Refining a nanobody against an integration host factor-like domain

A largely helical protein surface poses a problem of fit. Its nonpolar side chains reward close cover, while the charged and polar groups among them are costly to bury without a partner. The target here is such a protein, an integration host factor-like helix-two turn-helix domain-containing protein from an Acidimicrobiales bacterium, and the binder is a nanobody. All structures and binding outcomes below are computed, and none has been tested by experiment.

Target sequence, possibly a single domain: MQTSGEREAAYAHIAAVRSSWAGYKQRVIDGDLSYDEIFVIADEDPVLATMKLLPLIESIPEVGKVRSRRALEGCGIGEAVTVADVKGHDRAALRSALELGSE

Starting nanobody: DVQLQESGGGSVQAGGSLTLSCTASGLNVNETAMGWYRQAPGKERELIATILGDRLIFYKDSVQGRFIITRDNTGDNTKSTVTLQMNRLKPEDTAVYYCNTVDIDTFDFTWGQGTRVTVSS

Folding the sequences together gives this model.
């Protein structure tokens, strides 16, 4: 067991971020985090803001991998974007392309 | 392979400022933490600041509020420049400063050759 301090702190920080990302994805899978809530929370949580968007949207019930990729392509949005990269007009366009309801 | 180019550093009087720069290529910005460690003579290398992506920042307590880390990425996310603005420098900040990258999936570290910073009283 090492007392390496600074190296251990870097590993712990990265591991905590990855754990939080997995938690957000699971909430989407479970239906406990909606498309709109993702963007609202990301304004106050930089951990969610830095997460890639594709894993989140493809986890939305009844959307899946094919619809997610087609929606991004149709909106001109890259598959490697983070939540923070997607702004106002693109959020609305993507919602519509994913067939998520009103608006 | 990740390639690092370091610049900046030098000598300054206490209270002064210096800027360190580090450009990394051959990486994916969203999958890589970049940061700065320092090593003073006779001491262990210590993490000073790290940034994951473009906004997940960590600072060591002793530099919090004095040092500012920022990251500029190319549009294709394959090249990244990290800048460490060091303000209100103290003699105890004298060290060799090492830029590094960490892949968040593999925990592979890449180290720069080091940049000397000397702060005189």
């Amino acid at each position: 067991m090492q007392t390496s301090g600074e190296r251990e702190a870097a590993y712990a920080h990265i591991a905590a971020v990855r754990s939080s990302w997995a938690g957000y994805k699971q909430r989407v899978i479970d239906g406990d985090l909606s498309y709109d809530e993702i963007f609202v929370i990301a304004d106050e949580d930089p951990v969610l803001a830095t997460m890639k968007l594709l894993p989140l949207i493809e986890s939305i019930p009844e959307v899946g991998k094919v619809r997610s990729r087609r929606a991004l392509e149709g909106c001109g949005i890259g598959e490697a974007v983070t939540v923070a990269d997607v702004k106002g007009h693109d959020r609305a366009a993507l919602r519509s392309a994913l067939e998520l309801g009103s608006e | 392979d990740v390639q690092l180019q370091e610049s900046g550093g030098g000598s300054v009087q206490a209270g002064g400022s210096l800027t360190l720069s580090c450009t990394a290529s051959g990486l994916n910005v969203n999958e890589t933490a970049m940061g700065w460690y320092r090593q003073a003579p006779g001491k262990e290398r210590e993490l000073i600041a790290t940034i994951l992506g473009d906004r997940l920042i960590f600072y060591k307590d002793s530099v919090q509020g004095r040092f500012i880390i920022t990251r500029d990425n190319t549009g294709d996310n394959t090249k990244s420049t990290v800048t460490l603005q060091m303000n209100r420098l103290k003699p105890e900040d004298t060290a060799v400063y090492y830029c590094n990258t960490v892949d968040i999936d593999t925990f592979d570290f890449t180290w720069g050759q080091g940049t000397r910073v000397t702060v005189s009283s």

Residues are numbered sequentially along each chain, not by an antibody scheme. Every replacement is made in the binder, and each round is compared with the current lead, initially the starting design.

The first round is F107W in CDR3, where the phenylalanine rests against target Y11 and I14. The replacement leaves the predicted hold on the target as it was, so the lead stands. Tryptophan keeps these neighbors and extends to target A15 and R18. There seems to be room for a larger ring, but little reward.

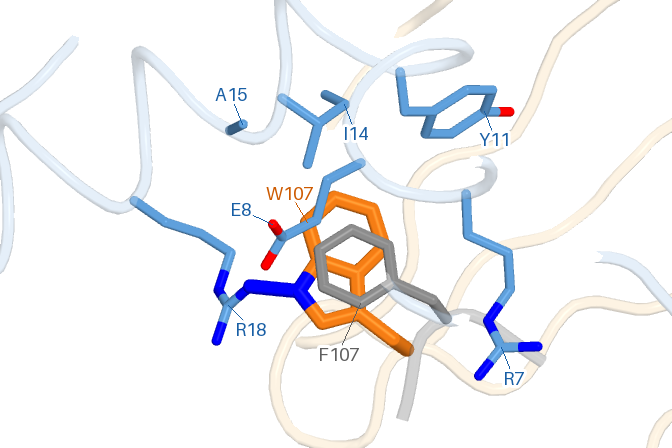
F107W beside target Y11, I14, A15 and R18, with the old side chain gray, the new one orange and target residues blue. The close-ups each come from a single predicted structure, whose polar contacts are dashed; the discussion ignores those that don't recur across predictions.

Next comes F109M, also in CDR3, where the ring lies against target R7. It makes predicted binding stronger and is carried forward. Methionine reaches target Y11, perhaps because its flexible chain can settle along the helix.

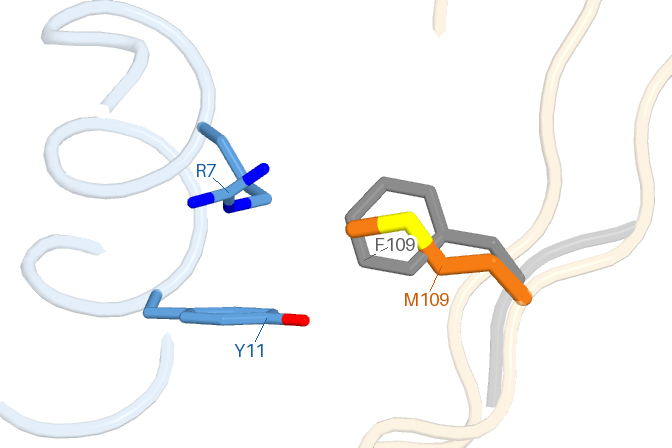
F109M with target R7 and Y11.

T50L replaces a CDR2 threonine that touches target H13. The computed verdict is improved binding, and the lead takes this replacement too. Leucine still meets H13, while binder F58 gains contact with target V17. A longer, wholly nonpolar side chain probably fills this space better than a short one bearing a hydroxyl.

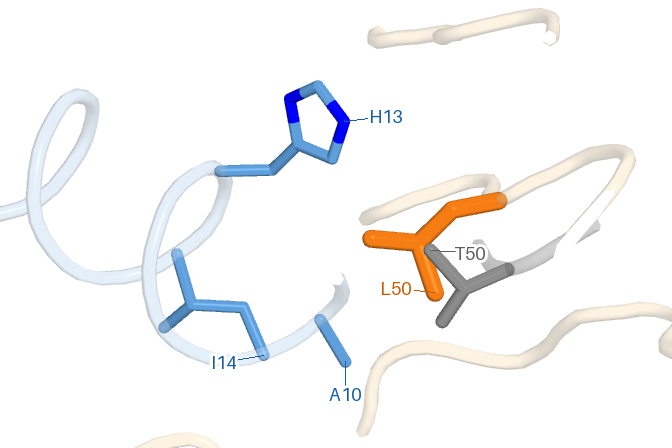
T50L with target A10, H13 and I14.

M109Y replaces the new methionine, modelled here against target R7. If it is made, binding is likely to be comparable, and methionine stays. Tyrosine touches target R7 and A10 and hydrogen bonds to the R7 backbone. That bond may explain why this ring matches methionine when phenylalanine does not.

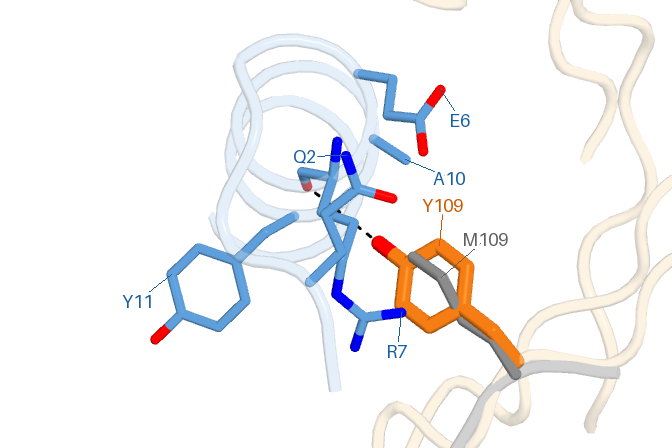
M109Y with target E6, R7, A10 and Y11.

T106S alters a CDR3 residue with no lasting target contact. The modelled grip is unchanged, as is the lead. Serine also stays clear of the target, so the lost methyl group presumably matters little.

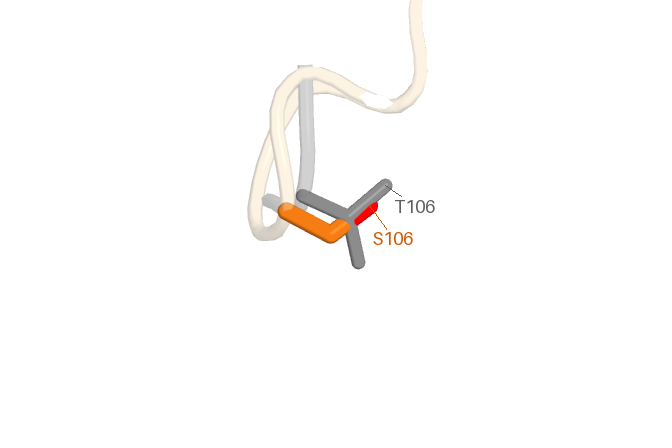
T106S, with no target residue near enough to draw.

V102L lengthens a CDR3 side chain that touches target I14. It strengthens predicted binding and joins the lead. Leucine meets target A10 and Y11, and binder L50 now reaches A10 as well. The extra carbon appears to close up the nonpolar packing along this helix.

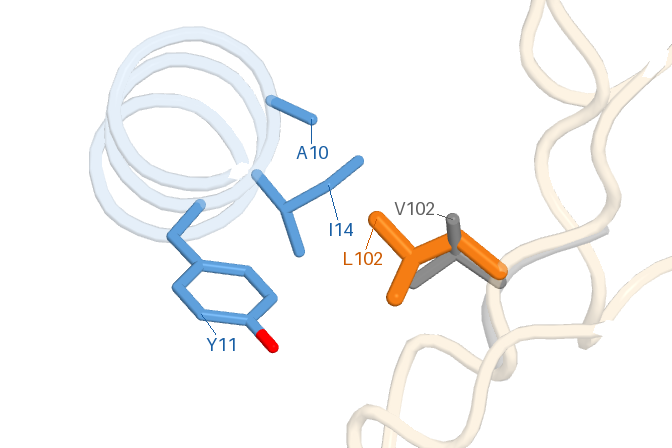
V102L with target A10, Y11 and I14.

In CDR2, L52Q replaces a leucine lying against target W21. The predicted verdict is reduced binding, so leucine remains. Glutamine forms a hydrogen bond to target H13 but gives up W21. The polar bond probably cannot repay the lost hydrophobic contact.

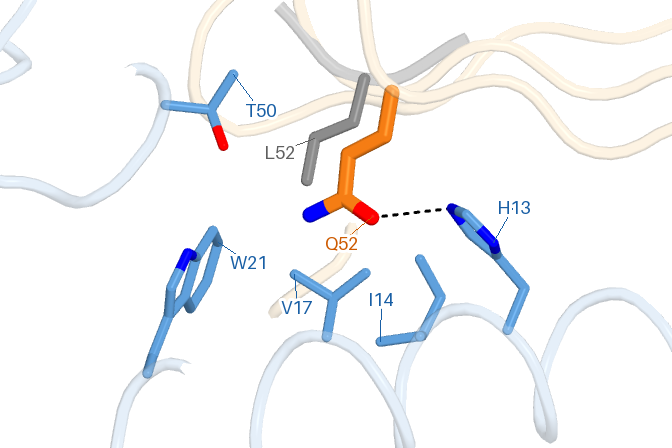
L52Q with target H13, V17, W21 and T50.

L102I swaps the leucine on target A10 and Y11 for its isomer. With this replacement, binding is expected to be poorer, and it is set aside. Isoleucine touches target I14, as valine did, and binder L50 loses A10. Both valine and isoleucine branch next to the backbone, which suggests that leucine's more distant branch is what suits this spot.

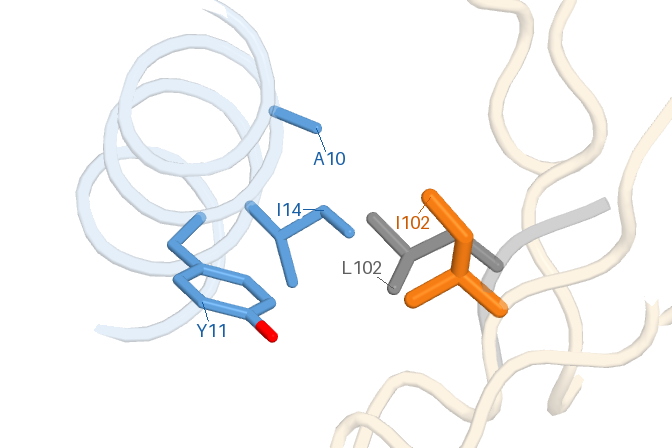
L102I with target A10, Y11 and I14.

F107P removes the CDR3 ring that covers target Y11 and I14. It leaves the predicted hold much looser than the current lead's and is dropped. Proline only grazes Y11, and framework residues R45 and W111 of the binder lose target E6. Since tryptophan is tolerated, the likely causes are lost bulk, proline's constraint on the backbone, or both.

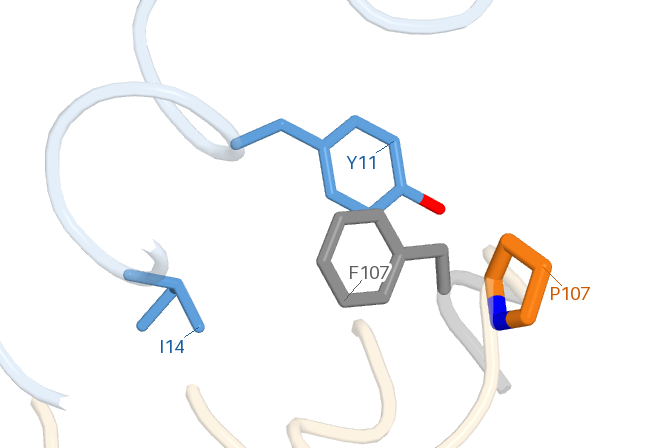
F107P with target Y11 and I14.

D105G removes a CDR3 aspartate that forms a salt bridge with target R18. It makes computed binding no different, and the lead keeps aspartate. Glycine has almost no contact with R18. The bridge may be worth little because water solvates the separate charges about as well.

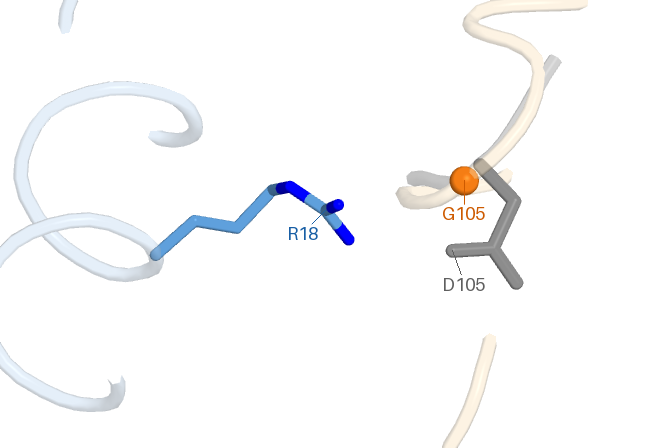
D105G with target R18.

L52A shortens the CDR2 leucine next to target W21. The verdict is greatly reduced predicted binding, and leucine is retained. The variant cannot be placed reliably on the target, so there are no new contacts to interpret. Taken with glutamine, it suggests a need for both size and nonpolar character here.

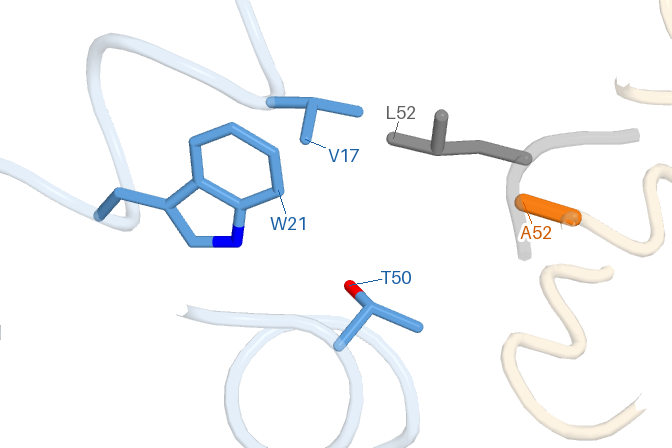
L52A with target V17, W21 and T50.

D105N neutralizes the aspartate paired with target R18. If it is made, binding is predicted to be similar, so the lead stands. Asparagine offers R18 a hydrogen bond instead. As with glycine, the charge appears dispensable.

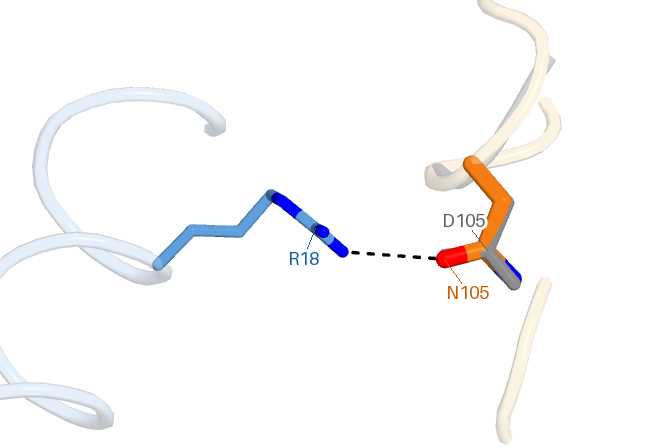
D105N with target R18.

F58L replaces a CDR2 ring that touches target H13 and V17. The modelled hold stays as it was, and phenylalanine is kept. Leucine retains H13 and loses V17, implying that the ring's extra reach adds little.

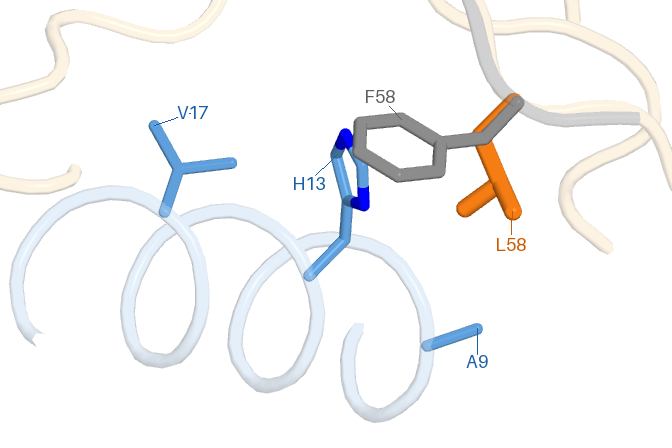
F58L with target A9, H13 and V17.

M109P replaces the CDR3 methionine spanning target R7 and Y11. It makes predicted binding weaker and is not adopted. Proline touches only R7, while binder L102 loses target A10 and binder N30 loses target T82. Its short reach and rigid backbone may shift the whole nanobody.

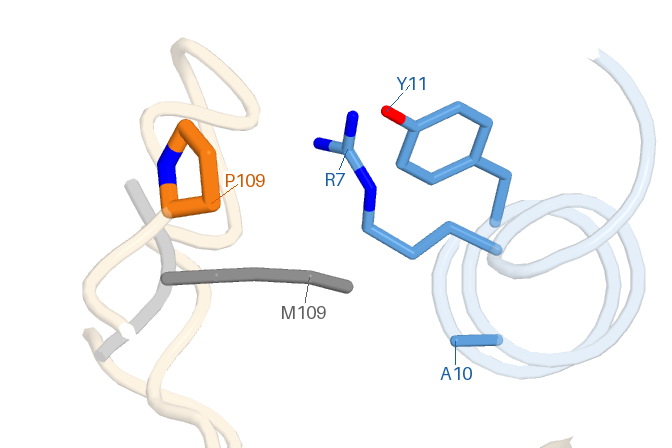
M109P with target R7, A10 and Y11.

R55Y replaces a CDR2 arginine that sits near the like charge of target K87. The computed verdict is sharply reduced binding, so arginine stays. Tyrosine contacts target V17, P46 and V47, but binder L56 loses V17 and P46, and binder L50 loses target A10. The ring seems to displace a well-seated neighbor, outweighing any relief of charge repulsion.

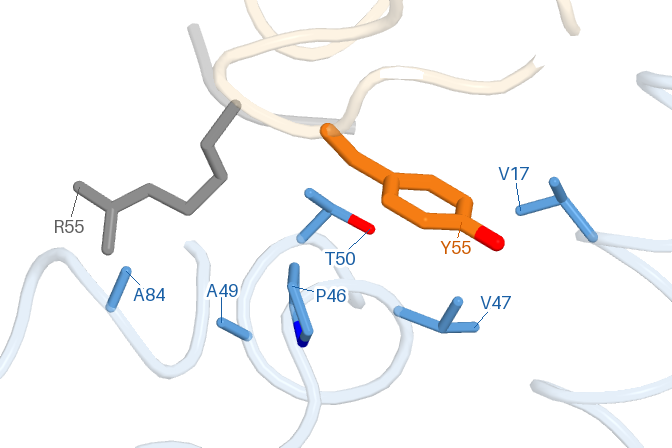
R55Y with target V17, P46, V47 and T50.

L56A trims that neighbor, which nestles among target V17, P46, V47 and T50. With alanine there, binding is likely to be poorer, and the lead is unchanged. Only the contact with target T50 survives, probably leaving a hydrophobic hollow unfilled.

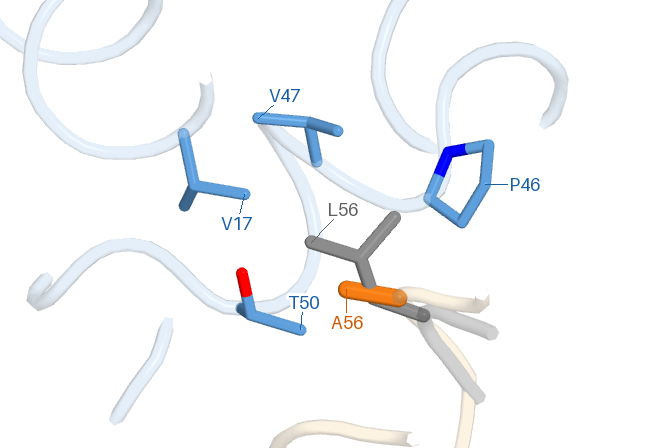
L56A with target V17, P46, V47 and T50.

E31D+I104V shortens two side chains together. In CDR1, E31 forms a salt bridge with target K52. In CDR3, I104 touches target I14 and W21 and makes a backbone hydrogen bond to target R18. The pair tightens the predicted hold and is carried forward. Both new residues preserve those interactions. Elsewhere, binder N30 gains a hydrogen bond to target D85, binder L50 reaches target I14, and binder L52 reaches target T50. Shorter side chains may let the loops sit closer, but neither replacement can be credited alone.

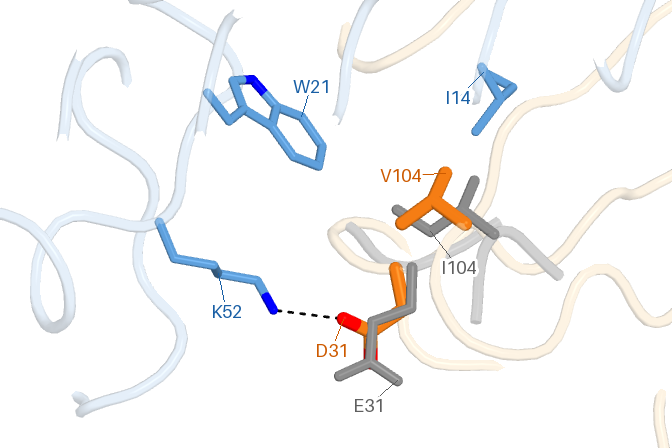
E31D+I104V with target I14, W21 and K52.

The best design overall combines E31D, T50L, V102L, I104V and F109M. It is predicted to bind far better than the starting nanobody, and its interface is modelled with confidence.

Final nanobody: DVQLQESGGGSVQAGGSLTLSCTASGLNVNDTAMGWYRQAPGKERELIALILGDRLIFYKDSVQGRFIITRDNTGDNTKSTVTLQMNRLKPEDTAVYYCNTLDVDTFDMTWGQGTRVTVSS

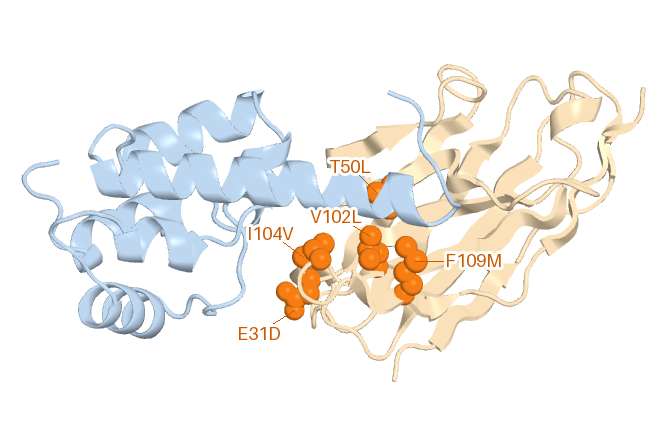
The final complex, with the target pale blue, the binder pale orange and side chains that differ from the start as orange spheres.

Against this target, the predictions favor well-fitted nonpolar cover of the helix face running from A10 to W21. Leucines at binder positions 50 and 102 share the patch around target A10 and I14. Binder position 52 wants leucine against target W21, and position 56 wants it among target V17, P46 and V47. Binder position 107 does well with a large aromatic ring over target Y11 and I14, and position 109 with methionine or tyrosine beside target R7. The shorter pair of binder D31 and V104, facing target K52 and W21 respectively, is favored as a unit.

Binder positions 58, 105 and 106 tolerate the replacements tried, and the salt bridge to target R18 appears optional. The predictions argue against proline at binder 107 or 109, early branching at 102, a small or polar residue at 52, a small one at 56, and tyrosine at 55, where new contacts come at a neighbor's expense.